# Antibody Fv designs against a bacterial FHA protein

Target FHA protein: MVLSKVVTTIGKPGVAVASITKRHQGHVLAHVEGPDRPLLNGTPMGESPVPLKHGDRITLAGTEMQFEQG

Starting Fv, numbered sequentially along each chain (H: heavy, L: light, with target residues unprefixed): VH: QVQLVQSGAEVKKPGASVKVSCKASGYTFDYSVIHWVRQAPGQGLEYMGWIITIIGKTNYAQKFQGRVTMTRDTSISTVYMEVRRLRSDDTAVYYCATWKGERHVWGQGTLVTVSS VL: DIVMTQSPSSLSASVGDRVTITCRASQNIENFLHWYQHEPGKAPKLLIYAAKKLQGGVTSRFSGSGSGTDFTLTISTLQPEDFATYYCLQTYDDSKTFGGGTKVDIK

Predicted structure:
Amino acid sequence: MVLSKVVTTIGKPGVAVASITKRHQGHVLAHVEGPDRPLLNGTPMGESPVPLKHGDRITLAGTEMQFEQG
Amino acid sequence: QVQLVQSGAEVKKPGASVKVSCKASGYTFDYSVIHWVRQAPGQGLEYMGWIITIIGKTNYAQKFQGRVTMTRDTSISTVYMEVRRLRSDDTAVYYCATWKGERHVWGQGTLVTVSS
Amino acid sequence: DIVMTQSPSSLSASVGDRVTITCRASQNIENFLHWYQHEPGKAPKLLIYAAKKLQGGVTSRFSGSGSGTDFTLTISTLQPEDFATYYCLQTYDDSKTFGGGTKVDIK
Repeated sequence: MVLSKVVTTIGKPGVAVASITKRHQGHVLAHVEGPDRPLLNGTPMGESPVPLKHGDRITLAGTEMQFEQG
Repeated sequence: QVQLVQSGAEVKKPGASVKVSCKASGYTFDYSVIHWVRQAPGQGLEYMGWIITIIGKTNYAQKFQGRVTMTRDTSISTVYMEVRRLRSDDTAVYYCATWKGERHVWGQGTLVTVSS
Repeated sequence: DIVMTQSPSSLSASVGDRVTITCRASQNIENFLHWYQHEPGKAPKLLIYAAKKLQGGVTSRFSGSGSGTDFTLTISTLQPEDFATYYCLQTYDDSKTFGGGTKVDIK
């Protein structure tokens, strides 16, 4: 998936959703909806958006994906 | 600390429209899905649809397709839900809610009464 | 739409009783099943999410079990404040559906 938009949502609305927002200094991941928090590199993320770096693994509702830059 | 505050009760005639607001406070509105649920007198809870606040994407339950419109104004942390061509069986308490992890927050409800 | 069949539709029980309420989904919904308590004049209150997880601030008298198509809410020792209507909600797909509700009345 290519992140060309300022804001991209991942997951299934009403089930589990996260957003990736393109900022000047990089991308941030935020939890939008779902019974469980997204995992970032196996660790549940907190309430606040967190920066993503190349190679980060995101798990949302049991589906793992990897953030790539470049 | 998170609250959803809805607009006040409305009385409408059949064929009219109603627009209910749902204002969020105490968290970042942009990172939410707002769900709408209603309950008619003597009936169970009925799901209406959702809006993703950051991108404005919506989905409506089949029963409400074509009669319901959800919009948002992120500058005032508010979602609007409009029901058109009201019928007497649209009389209900309408709730907005957000369902995020262990944080399930509901608005206080808005009674909409449709009577001639 | 995924149909949620909730039973019983109503029951009468005494304080101290164990109460069991069931929901059956018309298809596999994994663990995307949540239990709500609803009192007239109040917003619904989440009790159990993801089939088995107790919501923060909710008494451990409430528990959930099941996965796939068959789910159970249990109240281990019924208290006066538990007389309400209980709903399951599936969030597996966009259709999102509530069960028909179970009204728990005092005997």

All structures and binding effects described here were predicted, not measured.

## Step 1: L:K53Y

In the L:K53Y variant, the predicted hold on the target was about the same. L:Lys53 in CDR-L2 had formed a salt bridge with Asp36, whereas tyrosine made no lasting contact. The H:Glu102 bridge to Arg37 also disappeared, perhaps offset by relief of its repulsion with Glu47. The start remained the working design.

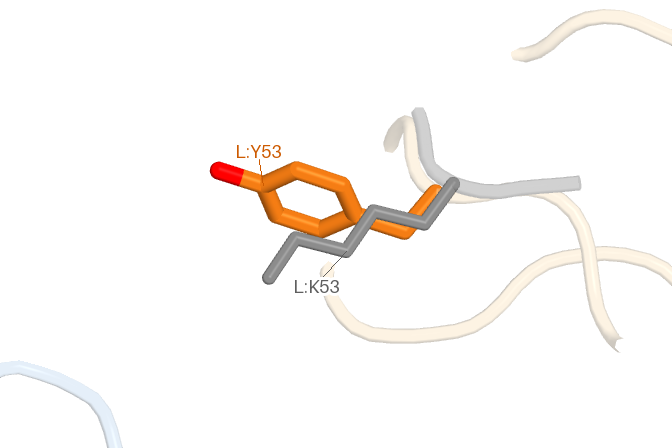
L:K53Y, with no target residue near enough to draw; close-ups show old side chains in gray, new ones in orange and target residues in blue. Dashes in these pictures mark polar contacts in a single prediction; the discussion ignores those that don't recur across predictions.

## Step 2: L:F32V

The binder with L:F32V was expected to bind about as avidly as the working design. The CDR-L1 phenylalanine had packed against Val15, while the smaller valine only grazed Lys12, Pro13 and Val15. That packing appeared dispensable here, though H:Glu102 also lost its unfavorable proximity to Glu47. The swap was dropped.

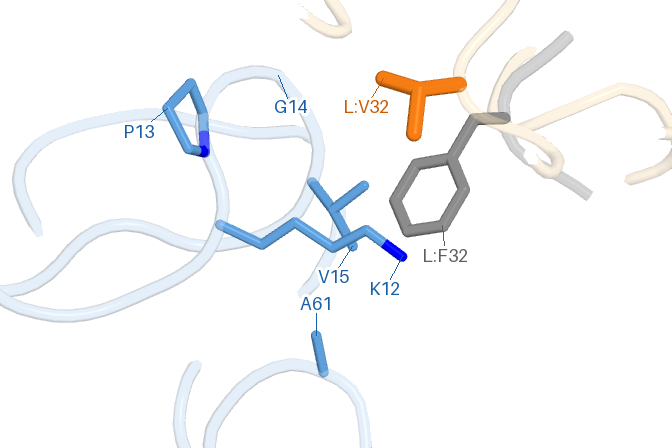
L:F32V beside Lys12, Pro13 and Val15.

## Step 3: L:F32Y and L:Y92F

Together, L:F32Y and L:Y92F increased predicted affinity. L:Tyr32 kept the Val15 contact and added Pro35, whose ring suits an aromatic partner. In CDR-L3, L:Phe92 lost the backbone hydrogen bond to Lys12, and H:Glu102 lost its bridge to Arg37. The wider packing may have outweighed these losses. Both swaps entered the working design.

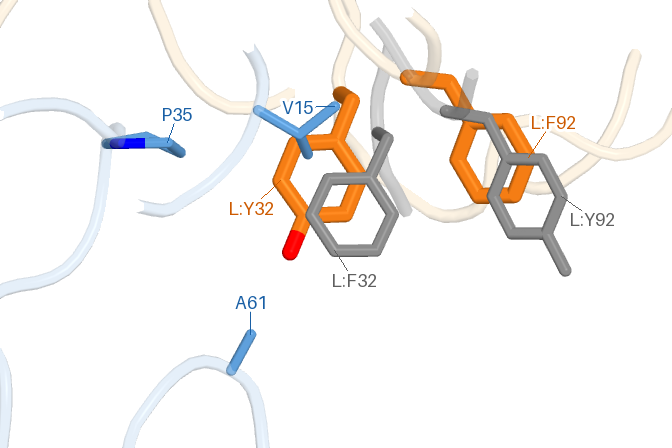
L:F32Y and L:Y92F, with Val15, Pro35 and Ala61.

## Step 4: H:I54T and L:F92L

With H:I54T and L:F92L, the modelled hold was weaker. H:Ile54 in CDR-H2 had packed on Val7, and L:Phe92 had brushed Lys12 and Val15. The variant could not be placed reliably on the target, so its contacts were unknown. Polar threonine may suit Val7 poorly, but either swap could have been responsible. Neither was kept.

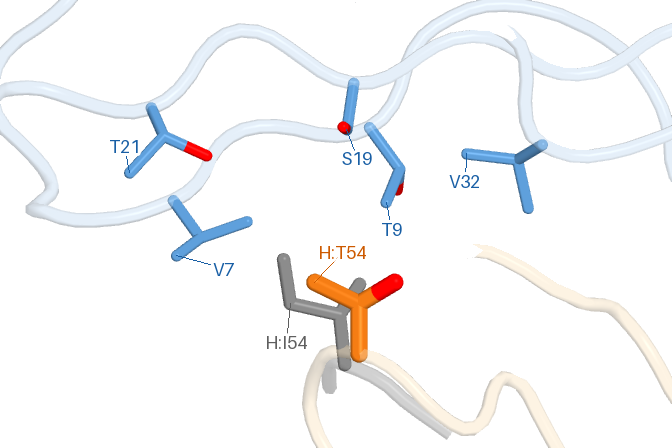
H:I54T, with Val7, Thr9 and Val32.

## Step 5: H:V33G, H:I55Y and H:G101P

The binder with H:V33G, H:I55Y and H:G101P was predicted to bind about as well as the working design. H:Gly33 traded packing on Glu33 for a backbone hydrogen bond with Val32, and H:Tyr55 kept Val7 but lost Thr9. H:Pro101, lacking an amide hydrogen, exchanged the backbone bond with Gly34 for packing on Pro35 and Arg37. Gains and losses seemingly cancelled, and the set was dropped.

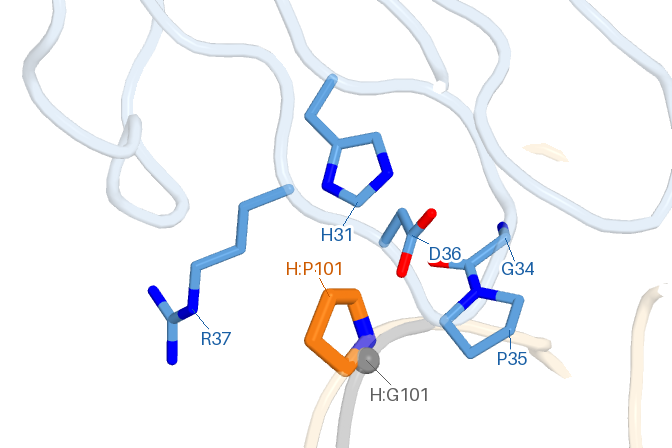
H:G101P near Gly34, Pro35 and Arg37.

## Step 6: H:I52M, L:K53R and L:Q55K

Combining H:I52M, L:K53R and L:Q55K raised computed affinity. H:Ile52 had only skimmed Pro13 and Val32, while the longer methionine reached Val17. L:Arg53 preserved the Asp36 salt bridge, and L:55 made no steady contact before or after. The contributions could not be separated at this step, and all three were carried forward.

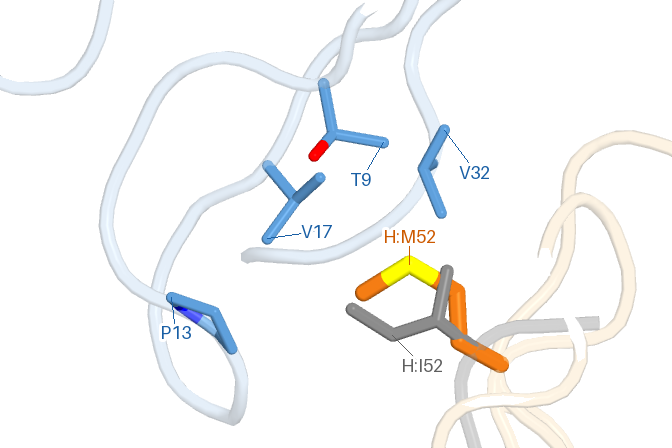
H:I52M among Pro13, Val17 and Val32.

## Step 7: H:M52G and L:Y32F

In the variant with H:M52G and L:Y32F, the predicted hold was far weaker. No trustworthy pose emerged. Glycine removed the side chain that had met Val17, and phenylalanine removed the hydroxyl from the ring lying against Val15 and Pro35. Since the start had accommodated L:Phe32, glycine was the likelier, unproven cause. Both were discarded.

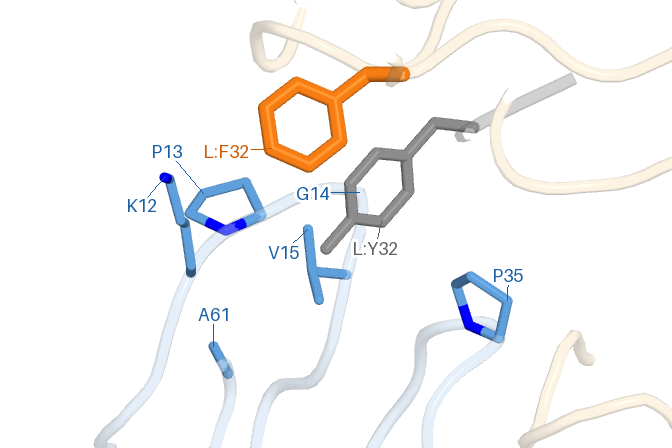
L:Y32F beside Val15 and Pro35.

## Step 8: H:Y31H and H:S32L

The binder with H:Y31H and H:S32L was expected to bind less avidly than the working design. H:Tyr31 in CDR-H1 had hydrogen-bonded to Arg23 and packed on Ala30 and Pro49. The shorter histidine bonded to Ser19 and retained only the Ala30 packing, while H:32 stayed marginal to Val32. L:Lys96 also lost Gly14. These losses apparently outweighed new packing elsewhere, and the pair was dropped.

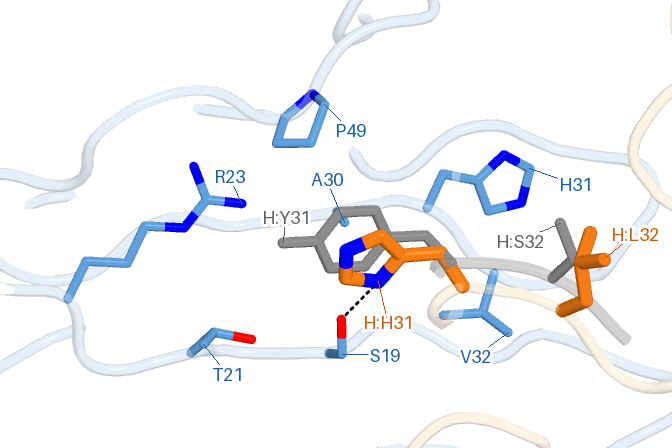
H:Y31H and H:S32L, with Ser19, Arg23, Ala30, Val32 and Pro49.

## Step 9: H:H35N and H:K100R

H:H35N with H:K100R left predicted affinity essentially unaltered. H:Asn35 hydrogen-bonded to Glu33, which the histidine had only brushed in the working design. In CDR-H3, H:Arg100 kept lysine's bond to the target's His31 backbone and replaced packing on Val32 with a bond to its backbone. H:Met52 lost Val17, possibly cancelling the polar gains. Neither swap was kept.

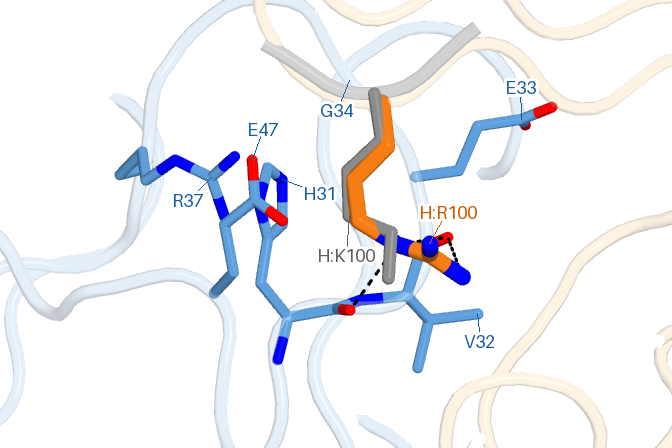
H:K100R alongside the target's His31, Val32 and Glu33.

## Step 10: H:I54W and L:Y32M

With H:I54W and L:Y32M, the computed hold was much weaker. Tryptophan extended the Val7 contact to Ser19 and Val32, and methionine still packed on Val15 and Pro35. However, H:Met52 lost Val17 and L:Lys96 lost its bond to the Gly14 backbone. The bulky indole may have displaced its neighbors, though the contacts did not explain so large a fall. The working design stood.

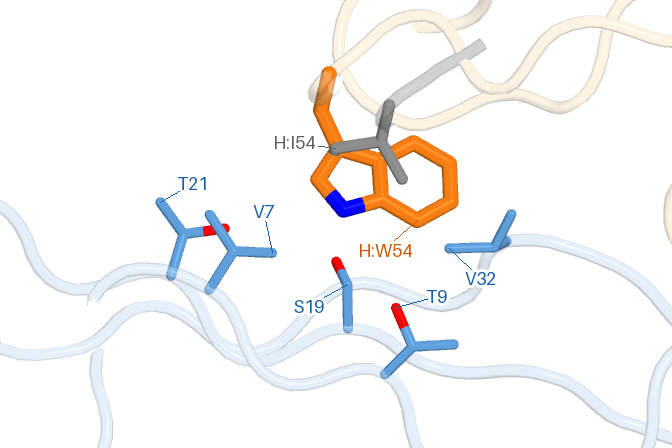
H:I54W near Val7, Ser19 and Val32.

## Step 11: H:M52I

The binder with H:M52I was predicted to bind more avidly than the working design. The restored isoleucine packed on Pro13 instead of Val17, L:Tyr49 gained Pro35, and L:Thr91 took over Gly14 from L:Lys96. A compact, branched side chain seemed to seat the loops better. The reversion was kept, and it implied that the gain in step 6 had come from the light-chain pair.

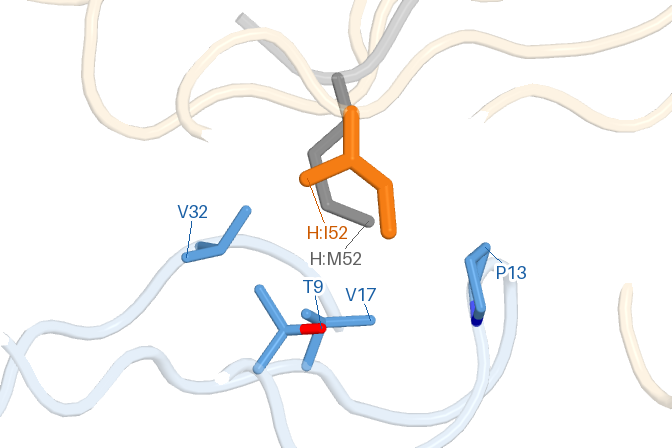
H:M52I with Pro13 and Val17.

## Step 12: L:S95P

The L:S95P swap increased modelled affinity. Neither serine nor proline held a target contact, but nearby L:Asp93 gained a salt bridge with Lys12. Proline restricts the backbone and may have steadied CDR-L3 in a favorable shape. It joined the working design.

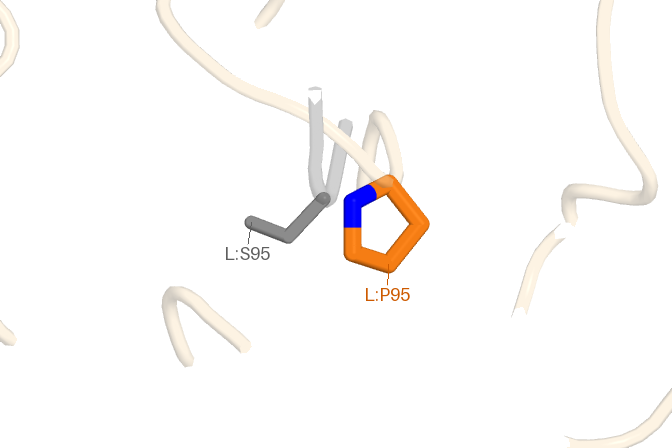
L:S95P, with no target residue close enough to show.

## Step 13: H:Y27W, H:R103E and L:R53S

In the variant with H:Y27W, H:R103E and L:R53S, the predicted hold was weaker. H:Trp27 lost tyrosine's faint contacts with Glu47 and Pro49. Replacing the arginines removed salt bridges from H:103 to Glu47 and from L:53 to Asp36. Taking positive charge away from these acidic loop residues was a plausible cause, and the set was dropped.

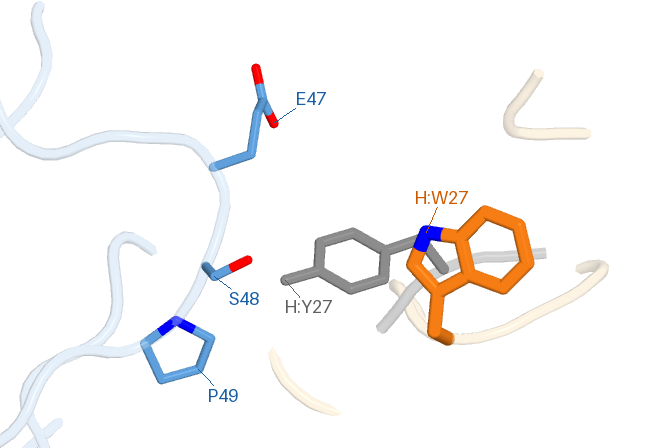
H:Y27W near Glu47, Ser48 and Pro49.

## Step 14: H:Y31F and L:R53S

The binder with H:Y31F and L:R53S was expected to bind less tightly than the working design. Phenylalanine still packed on Ala30 and Pro49 but had no hydroxyl for Arg23, and serine again gave up Asp36. Losing that bridge had been tolerated in step 1, which pointed toward the hydroxyl without isolating it. Neither swap was kept.

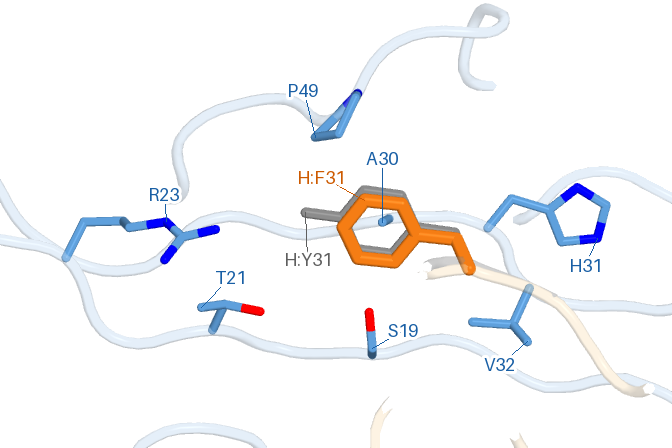
H:Y31F with Arg23, Ala30 and Pro49.

## Step 15: L:T91P and L:D93Q

L:T91P with L:D93Q barely altered computed affinity. Proline kept threonine's packing on Gly14 but lost the hydrogen bond to its backbone, and neutral glutamine gave up the Lys12 salt bridge. Neither polar contact seemed essential, so the bridge alone may not have explained step 12. The pair was set aside.

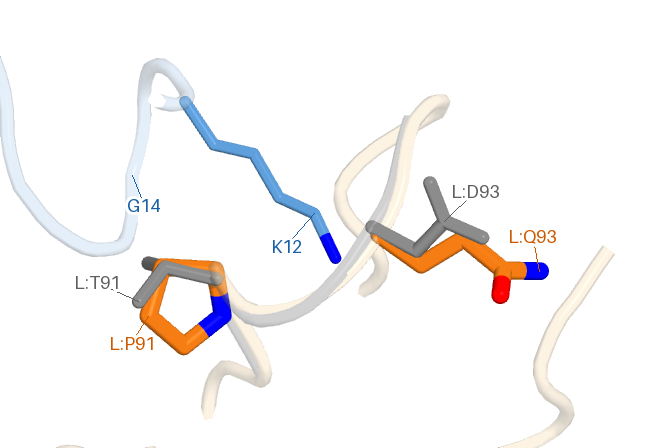
L:T91P and L:D93Q beside Lys12 and Gly14.

## Step 16: L:F92R

In the L:F92R variant, the predicted hold was about unchanged. L:Phe92 had by then regained the backbone hydrogen bond to Lys12, and arginine kept it despite placing like charges close together. A main-chain bond would explain this tolerance. Phenylalanine stayed.

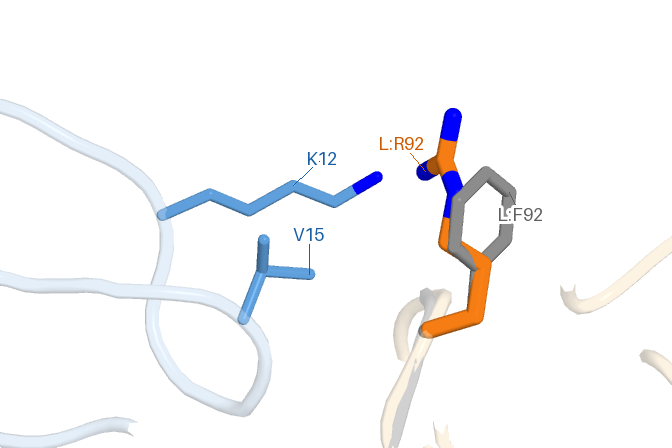
L:F92R near Lys12 and Val15.

## Step 17: H:S32Y and H:T53V

The binder with H:S32Y and H:T53V was predicted to bind more avidly than the working design. H:32 still only grazed Val32, and H:53 made no steady contact, but H:His35 gained packing on Glu33. The direct contacts did not account for the gain, which may have reflected better support of the loops. Both swaps were kept.

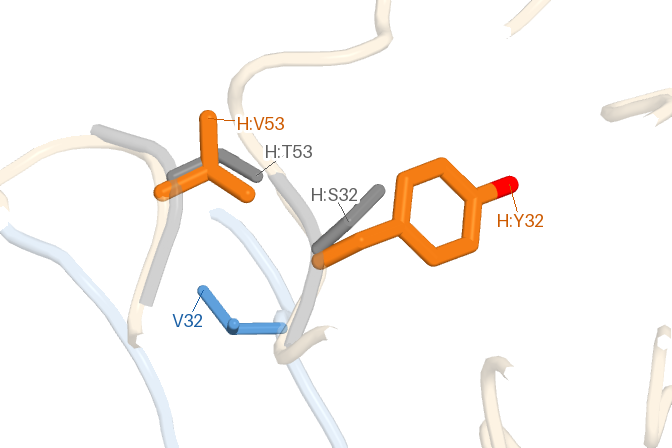
H:S32Y and H:T53V with the target's Val32.

## Final design

The step 17 design was the best overall, with a confidently modelled interface and far stronger predicted binding than the start. It carried H:S32Y, H:T53V, L:F32Y, L:K53R, L:Q55K, L:Y92F and L:S95P.

Final sequence: VH: QVQLVQSGAEVKKPGASVKVSCKASGYTFDYYVIHWVRQAPGQGLEYMGWIIVIIGKTNYAQKFQGRVTMTRDTSISTVYMEVRRLRSDDTAVYYCATWKGERHVWGQGTLVTVSS VL: DIVMTQSPSSLSASVGDRVTITCRASQNIENYLHWYQHEPGKAPKLLIYAAKRLKGGVTSRFSGSGSGTDFTLTISTLQPEDFATYYCLQTFDDPKTFGGGTKVDIK

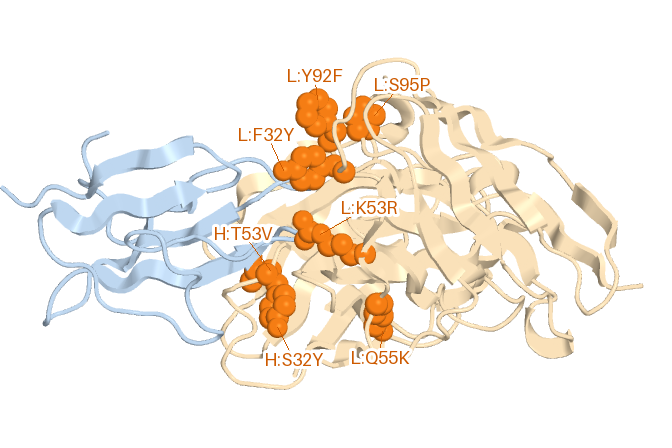
The final complex, with the target in pale blue, the binder in pale orange and side chains that differ from the start as orange spheres.

## What the target wants from a binder

The predictions favored moderately sized hydrophobic side chains in CDR-H2, with H:Ile52 beside H:Trp50 on Pro13 and H:Ile54 on Val7. They also favored tyrosine at H:31, spanning Arg23, Ala30 and Pro49, and at L:32, covering Val15 and Pro35. Positive side chains suited H:100 at the target's His31 backbone, H:103 at Glu47 and L:53 at Asp36, while hydrogen-bonding groups at H:35 met Glu33. Proline at L:95 helped without touching the target, and L:91 to L:93 tolerated some variation.

The predictions argued against glycine at H:52, threonine or tryptophan at H:54, loss of the H:Tyr31 hydroxyl, and glutamate at H:103. Each appeared only alongside other swaps, so these cautions remained tentative.